Side-chain swaps in a nanobody against a Spiroplasma short-chain dehydrogenase/reductase

The starting design was a nanobody that lay against a helix near the C-terminal end of its target, a short-chain dehydrogenase/reductase from Spiroplasma. All structures and binding effects here were computed, not measured, and may be mistaken.

Target sequence: MEKEFVVVTGASSGIGYGYCQWLLKQGYHIIGVSRHTEWAKELQQQFPEQTIVALSYDLSVPENCYALFEKIKQYHIVLFINNAGFGKKGLFITIPLADELKMINLNIQAVHILTKLFTQYFIEQKKGRIINISSLSAFFPGPGMATYYATKAYILSLSVAINTELKKTKSPVRVVTICPGATQTAFFKNSDFKNNKTLPGLMSLERFIKKSLPKALRIKRKNYLIIGWKNRSLKRLFRIIPQKSTLNYTYLIQTKD

Starting nanobody, numbered sequentially rather than by an antibody scheme: QVQLVESGGGLVQAGGSLRLSCAASGRTFSIYIMAWFRQAPGKEREFVAAVNSDGKTEYADSVKGRFTISRDNAKNTVFLQMNSLKPEDTAVYYCAAVRFLPGLGGVTPPIYWGQGTQVTVSS

Predicted structure:
């Protein structure tokens, strides 16, 4: 039986690592992509019968996106998860431009290139799925994290358009987007939230993984998923709030120490 | 703080109508977005309808065209007119007040909930 591989970018921590663990439990093999590959040892000990390929790439360099594709296209890949990305908190005028360009290169350019290459790859195989990790922040501007919110809006808009084309051309291939809540994303990736471990209503990483990935694998008609009824309700409520109020609220949350 | 008390629930036959009311106590009723949510047994709470202080409304797709939300700021009351009721509409209906003002920190905006009122639609 040919081994089925799932590619996960941003595999070393947070949602990406959690997806790797969940997929290994389901019998998949993993190609994990990150700057650092030490995480693979721990997972290999937990799953000794599985194949885990850990690759070190800086995906903010577009040539590395092509090199990754060339390196792994021989594997029997059935799923690609674009999870690599980062955010930087701060007023626009205070964040170094180099950090913003790196964020754009990783959150936008890498996702765009890999989505293109793997959509073509899966179309040739007549089977496969791409999962792009966006954010609830994709639905409105984010004073105090302006570039990050804009990059997540890009991912969502692009992915919904591609998935619509795939459905209209009757392709079996899908490009599905997961939109975690902004607080869930920050909690999972940011050590500054250690003092907030006891905040009520935060969804655990394990629970988020179990709710999001199985659903993203099953959906055929929906373009994106918002996990949690509170997050879904919040998005609807923002539609009837004056934009000034939404911007003021987001600014206060993002600039709060 | 705002306190919310729902009324108007009950048993109704499919195709019938009910009008839910929610009385709010508080001097600042006009600063809240008022909303109705519902929760059927074994299911997650779900959004039904909302109205802002200017009268703009939002509805869940499953109730659009059948339900109408309105508010009376002078009486600090929000209403949900429910027409063409279906057995799927059976749930506990919750009134909610949502505040989006400067100075509110936290993971999510605070939502103030009523105690809920039962609506049962028989086939």
């Amino acid at each position: 039986m040919e081994k089925e591989f799932v590619v996960v970018t941003g595999a070393s921590s947070g949602i990406g690592y959690g997806y790797c663990q969940w997929l290994l439990k389901q019998g998949y093999h993993i190609i994990g992509v990150s700057r650092h590959t030490e995480w693979a040892k721990e997972l290999q000990q937990q799953f000794p019968e599985q194949t885990i390929v850990a690759l070190s790439y800086d995906l903010s360099v577009p040539e590395n996106c092509y090199a990754l594709f060339e390196k792994i296209k021989q594997y029997h890949i059935v799923l690609f998860i674009n999870n690599a990305g980062f955010g930087k908190k701060g007023l626009f005028i205070t964040i170094p431009l180099a950090d913003e360009l790196k964020m754009i290169n990783l959150n936008i350019q890498a996702v765009h290139i890999l989505t293109k290459l793997f959509t073509q790859y899966f179309i040739e195989q007549k089977k496969g799925r791409i999962i792009n990790i966006s954010s609830l922040s994709a639905f409105f501007p984010g004073p105090g994290m302006a570039t990050y919110y804009a990059t997540k809006a890009y991912i969502l808009s692009l992915s919904v358009a591609i998935n619509t084309e795939l459905k209209k051309t009757k392709s079996p291939v899908r490009v599905v987007t997961i939109c975690p809540g902004a607080t869930q994303t920050a909690f999972f990736k940011n050590s500054d939230f250690k003092n907030n471990k006891t905040l009520p209503g935060l969804m655990s990483l394990e629970r988020f993984i179990k709710k999001s990935l199985p659903k993203a694998l099953r959906i055929k008609r929906k373009n994106y998923l918002i996990i949690g009824w509170k997050n879904r309700s919040l998005k609807r409520l923002f539609r009837i709030i004056p934009q000034k109020s939404t911007l003021n609220y987001t600014y206060l949350i993002q600039t709060k120490d | 703080q705002v306190q919310l008390v729902e009324s108007g629930g009950g048993l109704v036959q499919a195709g019938g109508s009910l009008r839910l009311s929610c009385a709010a106590s508080g001097r600042t009723f006009s600063i809240y977005i008022m909303a109705w949510f519902r929760q059927a047994p074994g299911k997650e709470r779900e959004f039904v309808a909302a109205v802002n202080s200017d009268g703009k409304t939002e509805y869940a797709d499953s109730v659009k065209g059948r339900f109408t939300i309105s508010r009376d700021n002078a009486k600090n009351t929000v209403f949900l007119q429910m027409n063409s009721l279906k057995p799927e509409d059976t749930a506990v209906y919750y009134c909610a007040a949502v505040r989006f003002l400067p100075g509110l920190g936290g993971v999510t905006p605070p939502i103030y909930w009523g105690q809920g009122t039962q609506v049962t639609v028989s086939s």

The binder's framework residues F37, R45 and W113 gathered around target W229, while its E44 formed salt bridges with target K211 and R232. In CDR2, E58 paired with target R236 and R239. In CDR3, V98, F100 and P109 covered a hydrophobic patch formed by target L234, L237, F238, I241 and Y249. Each mutant was made from, and compared with, the best design so far, called the parent.

1. The first mutant changed T to F at position 57, E to N at 58, F to V at 100 and G to L at 103. Per the model, it probably impaired recognition severely. No reliable pose emerged, so new contacts could not be assessed. Losing E58's salt bridges or F100's packing may have contributed, but neither swap was isolated. The parent was kept.

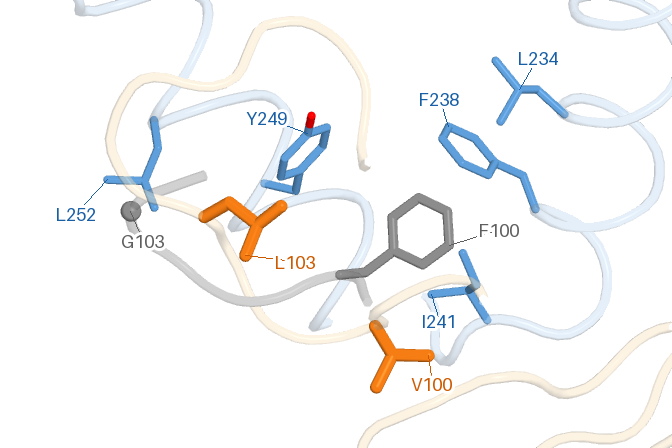
Swaps at 100 (F to V) and 103 (G to L) near target F238, I241, Y249 and L252, with old side chains gray, new ones orange and target residues blue. Here and below, any dashes link polar atoms that lie close in one sampled model; only those that persist from model to model count as bonds in the text.

2. Introducing P to D at position 110 and I to W at 111 raised predicted affinity. Neither original CDR3 residue had made steady contact, and D110 made none either, but W111 reached target L234 and L237. Its broad indole ring plausibly covered hydrophobic surface that isoleucine had left open, although D110 could have acted through loop shape. This mutant became the parent.

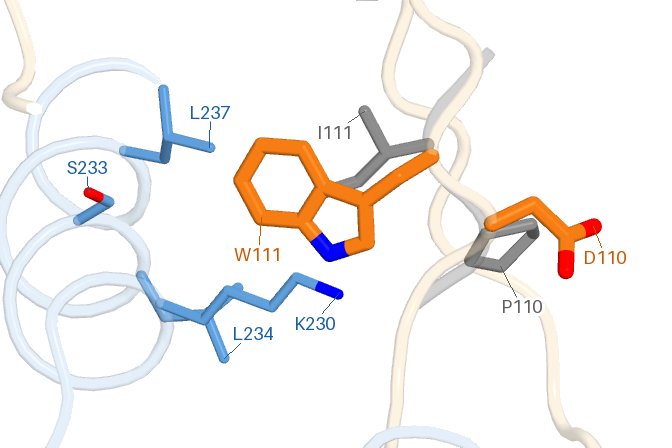
Swaps at 110 (P to D) and 111 (I to W) near target K230, S233, L234 and L237.

3. With V to P at position 51, T to K at 57, F to I at 100 and G to R at 106, there was reason to expect weaker binding. I100 retained target F238, I241 and Y249 but no longer reached L234 and L237. The other swapped positions only grazed the target before and after, so unseen effects on the binder's conformation may also have mattered. The parent stayed.

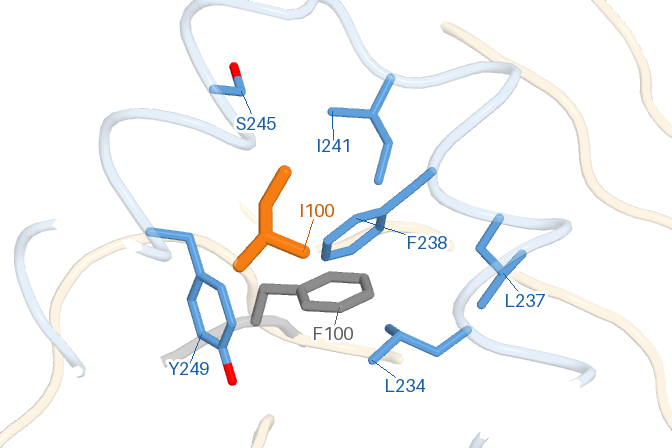
F to I at 100, beside target L234, L237, F238, I241 and Y249.

4. A mutant with Y to F at position 59 and L to R at 101 received a computed verdict of neutral for binding. Position 59 hydrogen-bonded to target R236 through its backbone, a bond that survived removal of the tyrosine hydroxyl. L101 had lacked steady contact, and R101 merely brushed target Y249. Neither swap was retained.

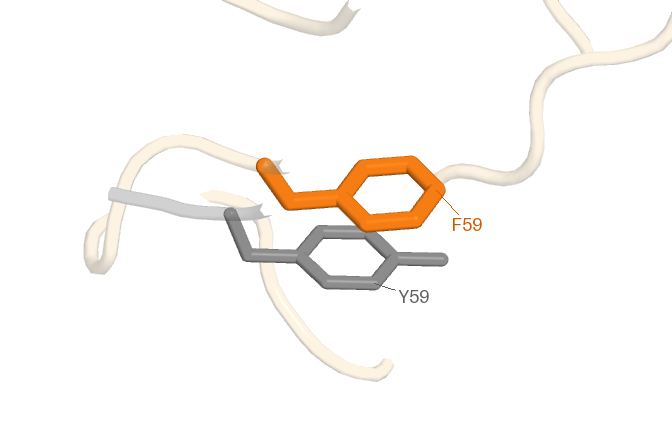
Y to F at 59, with no target residue near enough to draw.

5. The predicted effect of K to R at position 56 with W to V at 111 was strongly detrimental. The mutant had no dependable pose. In the parent, K56 had lain against target I240, and W111 against L234 and L237. Arginine preserved the charge whereas valine removed much bulk, making position 111 the likelier, though unproven, cause. The parent stood.

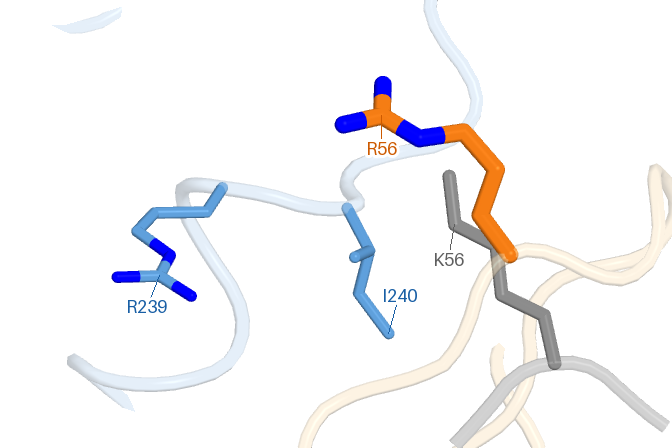
K to R at 56, beside target R239 and I240.

6. As a result of E to I at position 58, V to P at 107, T to L at 108 and P to A at 109, predicted affinity increased. The pose shifted. I58 gave up the salt bridges but lay against target R236, R239 and I240, presumably exploiting the nonpolar stems of the arginines. P107 met target L136, S137 and F140, where valine had met T183. L108 settled on target A182, where threonine had been only loosely engaged elsewhere, and A109 kept L234. Wider nonpolar contact apparently outweighed the lost charge pairing, including that of binder E44 with target K211. All four swaps passed into the new parent.

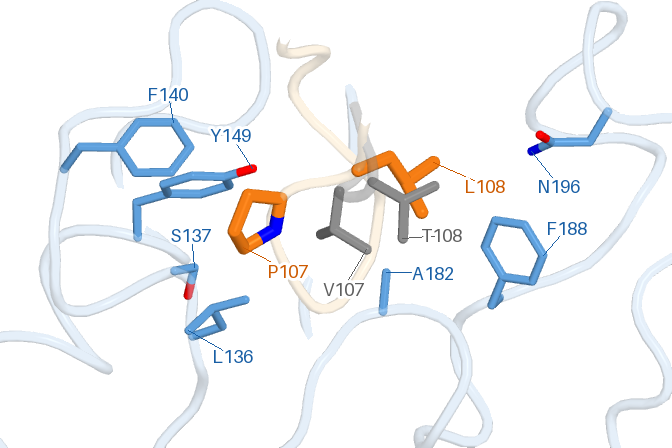
Swaps at 107 (V to P) and 108 (T to L) near target L136, S137, F140 and A182, with the old binder overlaid on the new pose.

7. According to the model, R to L at position 99 and L to P at 104 probably left recognition intact. L99 still rested on target Y249, though without arginine's hydrogen bond. P104 kept target F187 and F193 and exchanged M145 for F188, suggesting that this largely aromatic patch accepted different nonpolar shapes. The parent was unchanged.

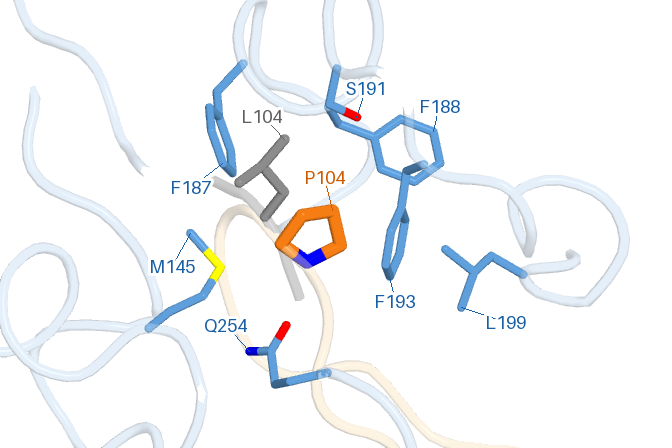
L to P at 104, among target M145, F187, F188 and F193.

8. Introducing I to T at position 33, N to D at 52, S to I at 53 and L to G at 108 sharply lowered predicted affinity. In CDR1, I33 had packed against target L237, I240 and I241, which the smaller, more polar threonine scarcely reached. D52, lacking asparagine's amide donor, lost the hydrogen bond to the target's I240 backbone. G108 all but released target A182, and I53 found no steady partner. These losses may have added up, and the mutant was dropped.

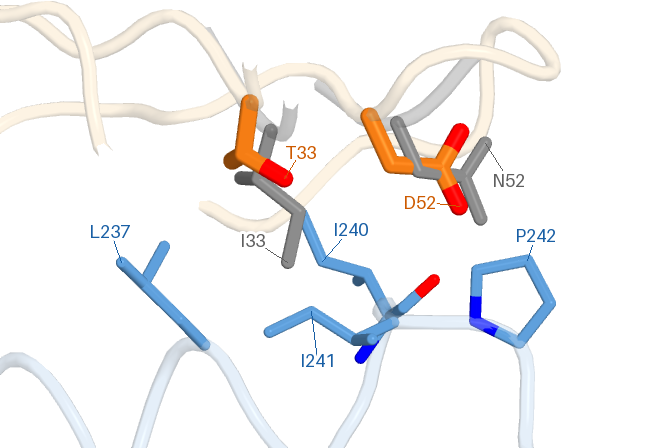
Swaps at 33 (I to T) and 52 (N to D) near target L237, I240, I241 and P242.

9. With A to M at position 50, F to M at 100, G to V at 105 and G to S at 106, much weaker binding was expected. Yet new contacts appeared: M50 with target L237 and I240, M100 with F238 in place of L234, V105 with Y148, and S106 with the A182 backbone. Against these, position 105 lost its backbone hydrogen bond to target S135, and binder F47, A109 and W111 each lost packing. Replacing the glycines may have distorted CDR3. The parent remained.

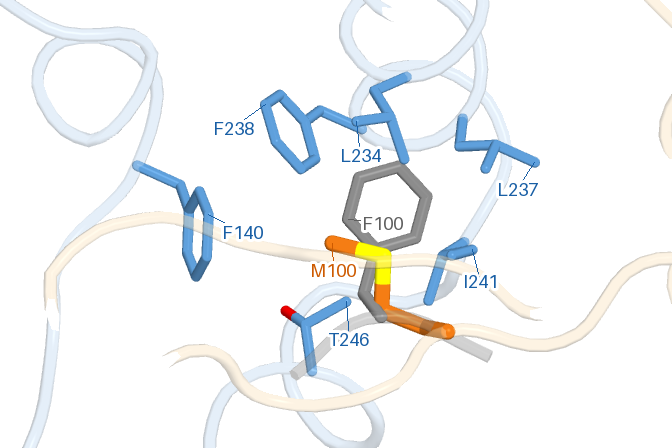
F to M at 100, beside target L234, L237, F238 and I241.

10. For Y to F at position 59 with F to I at 100, the modelled verdict was neutral. Either ring at 59 only skimmed target R236. I100 held target L234 and I241 and traded L237 for F238, apparently an even exchange within one hydrophobic patch. The swaps were not carried forward.

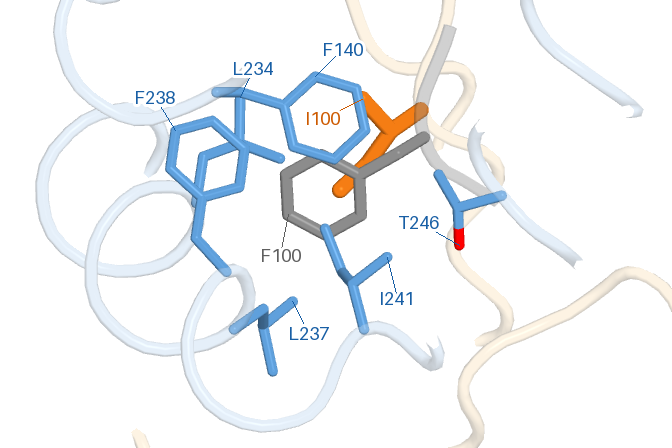
F to I at 100, facing target L234, L237, F238 and I241.

11. The computed effect of K to L at position 56 and V to F at 98 was detrimental. L56 lay against target I240, as lysine had. F98 extended valine's contact with target L237 to L234 and I241, but binder F100 lost L234 and L237, and binder F47 lost L237. The larger ring seemed to displace its neighbors from surface they already covered. The parent was retained.

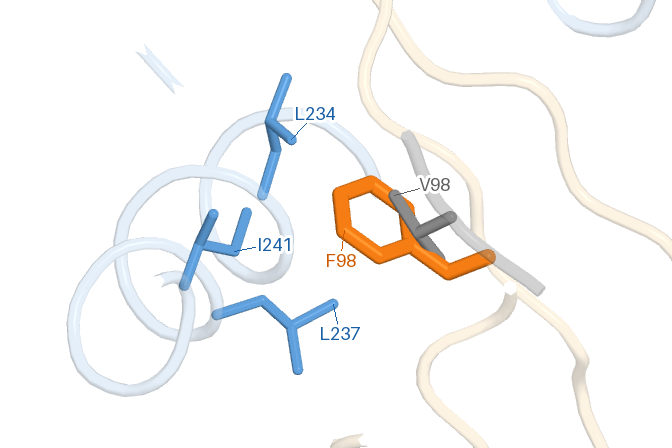
V to F at 98, beside target L234, L237 and I241.

12. Following I to E at position 58, G to P at 103, P to V at 107 and W to I at 111, predicted affinity fell steeply. E58 recovered its salt bridges to target R236 and R239, and P103 kept the backbone hydrogen bond to target Y149 while adding L136 and F140. However, V107 left target L136, S137 and F140, and I111 lost tryptophan's contacts with target K230 and L234. Restored charge pairing seemingly could not offset the other changes, and the mutant was set aside.

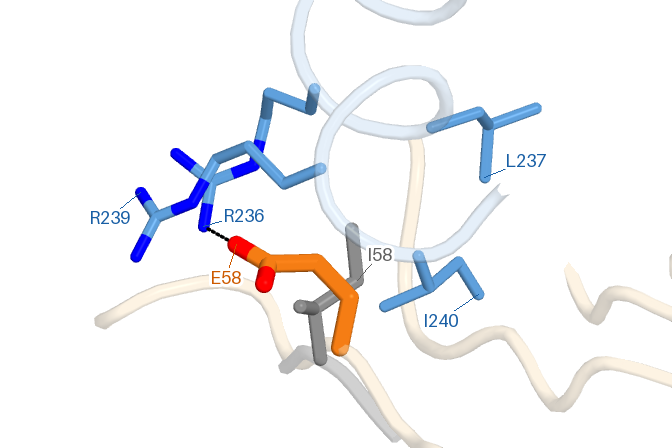
I to E at 58, beside target R236, R239 and I240.

13. In the model, A to T at position 50, L to F at 104, G to A at 105 and L to I at 108 probably impaired recognition. T50 drew closer to target L237 and I240, F104 added target K89 to leucine's partners, and I108 kept target A182. The evident loss was again the backbone hydrogen bond from position 105 to target S135, hinting that even a methyl group fitted poorly there, although position 50 had also grown on both occasions. The parent was kept.

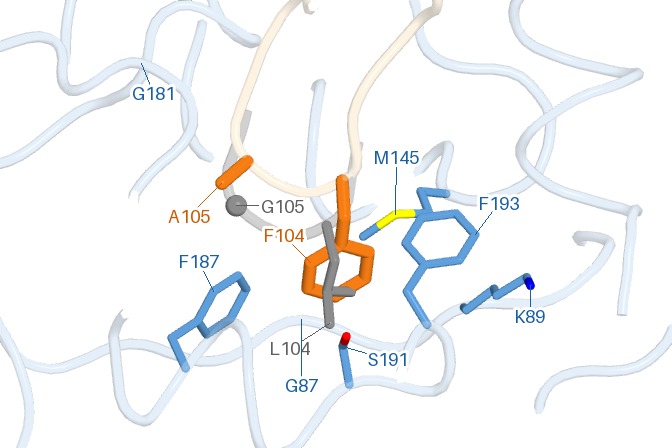
Swaps at 104 (L to F) and 105 (G to A) near target K89, M145, G181, F187 and F193.

14. Introducing I to R at position 58, F to G at 100, L to I at 101 and L to M at 104 greatly lowered predicted affinity. R58 brought a positive charge close to target R239, a likely repulsion, and G100 gave up packing on target L234, L237 and I241. I101 kept target Y249, while M104 exchanged target F193 for G87 and made a backbone hydrogen bond to Y148. None of these swaps was adopted.

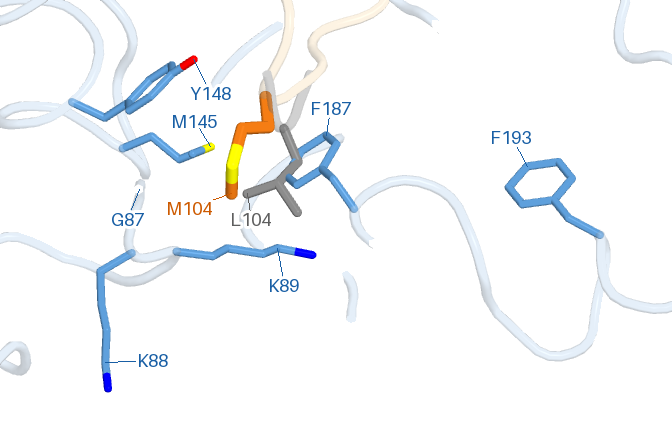
L to M at 104, among target G87, M145, Y148, F187 and F193.

15. Given R to L at position 99, L to R at 101, P to V at 107 and W to I at 111, there were grounds to expect weaker binding. Positions 99 and 101 both let go of target Y249, with L99 moving to I253. V107 kept target L136 and gained F238 but lost S137 and F140. I111 held target K230 but not L234. Thinner coverage across CDR3 was a plausible cause, and the parent stayed.

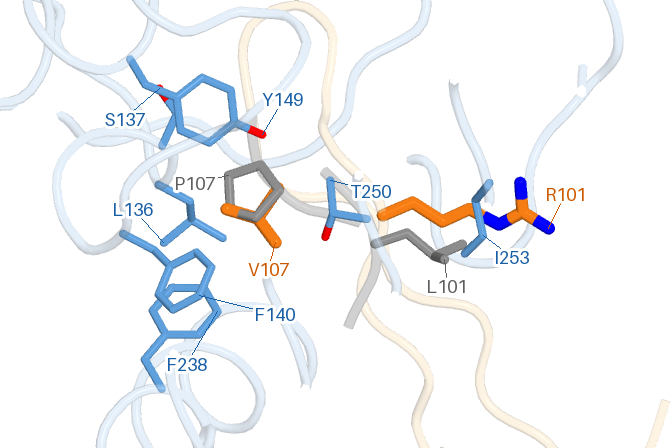
Swaps at 107 (P to V) and 101 (L to R) near target L136, F140, Y149 and I253.

16. The mutant with F to A at position 100 and P to G at 107 was predicted to be neutral for binding. A100 packed only against target F238, and G107 gave up proline's close contacts. Meanwhile, binder P102 moved from target T250 and Q254 to F140 and F238, forming a backbone hydrogen bond to Y149. This rearrangement may have compensated, so neither ring appeared indispensable. The parent stood.

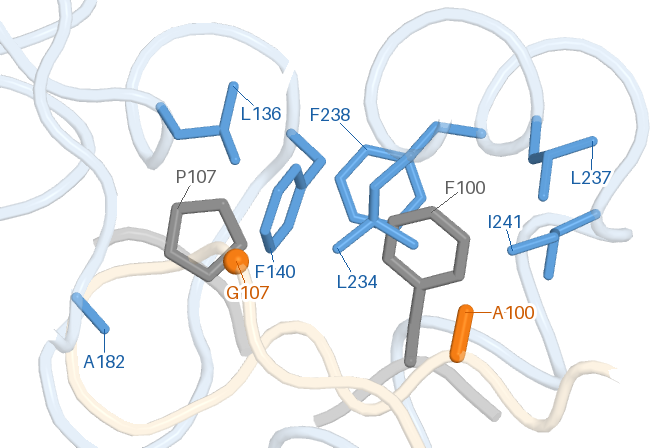
Swaps at 100 (F to A) and 107 (P to G) near target L136, F140, L234 and F238.

17. The predicted effect of F to I at position 100 with L to R at 101 was favorable. I100 kept target L234, L237 and I241 and added F238, whereas R101 abandoned target Y249 and had no steady partner. The branched isoleucine may have fitted the patch more fully, but each swap had also appeared in neutral and poorer mutants, and the contacts did not fully explain the gain. Both were retained.

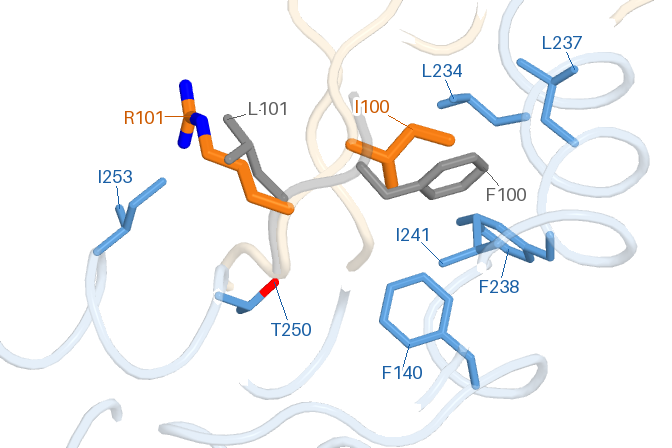
Swaps at 100 (F to I) and 101 (L to R) near target L234, L237, F238, I241 and I253.

Mutant 17 was the best design overall, with a confidently modelled interface and far better predicted binding than the start. It combined the swaps of mutants 2, 6 and 17.

Final sequence: QVQLVESGGGLVQAGGSLRLSCAASGRTFSIYIMAWFRQAPGKEREFVAAVNSDGKTIYADSVKGRFTISRDNAKNTVFLQMNSLKPEDTAVYYCAAVRIRPGLGGPLADWYWGQGTQVTVSS

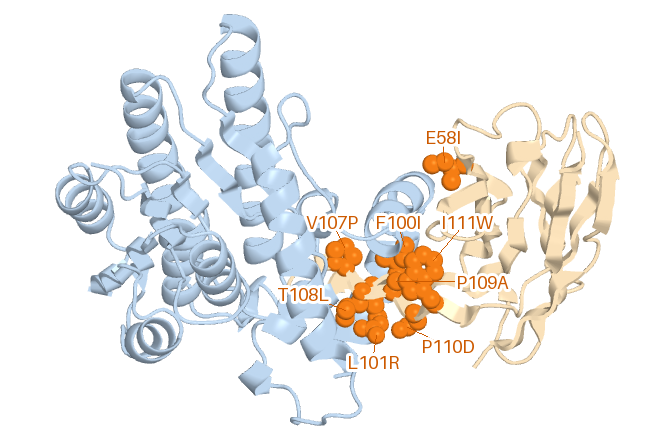
The final complex, with the target pale blue, the binder pale orange and side chains differing from the start as orange spheres.

The predictions favored broad nonpolar coverage of the target's helical face from W229 to I240. Binder F37, R45 and W113 enclosed target W229, with E44 pairing with R232. Target L234, L237, F238 and I241 suited hydrophobic side chains of complementary size: isoleucine at binder positions 33 and 100, valine at 98 and alanine at 109. The better designs carried tryptophan at 111, near target K230, and isoleucine at 58, across target R236, R239 and I240.

The preferred CDR3 also reached a second surface, placing P107 against target L136 and F140, L108 against A182 and a nonpolar residue at 104 near M145. Its glycines at 103, 105 and 106 made backbone hydrogen bonds to target Y149 and S135, while binder N52 bonded to the target's I240 backbone.

The predictions argued against a positive charge at 58, a smaller residue at 111, a bulky ring at 98, any side chain at 105, and trimming the packing or removing the hydrogen-bond donor around 33 and 52. Because every mutant combined swaps, these preferences remained inferences about individual positions.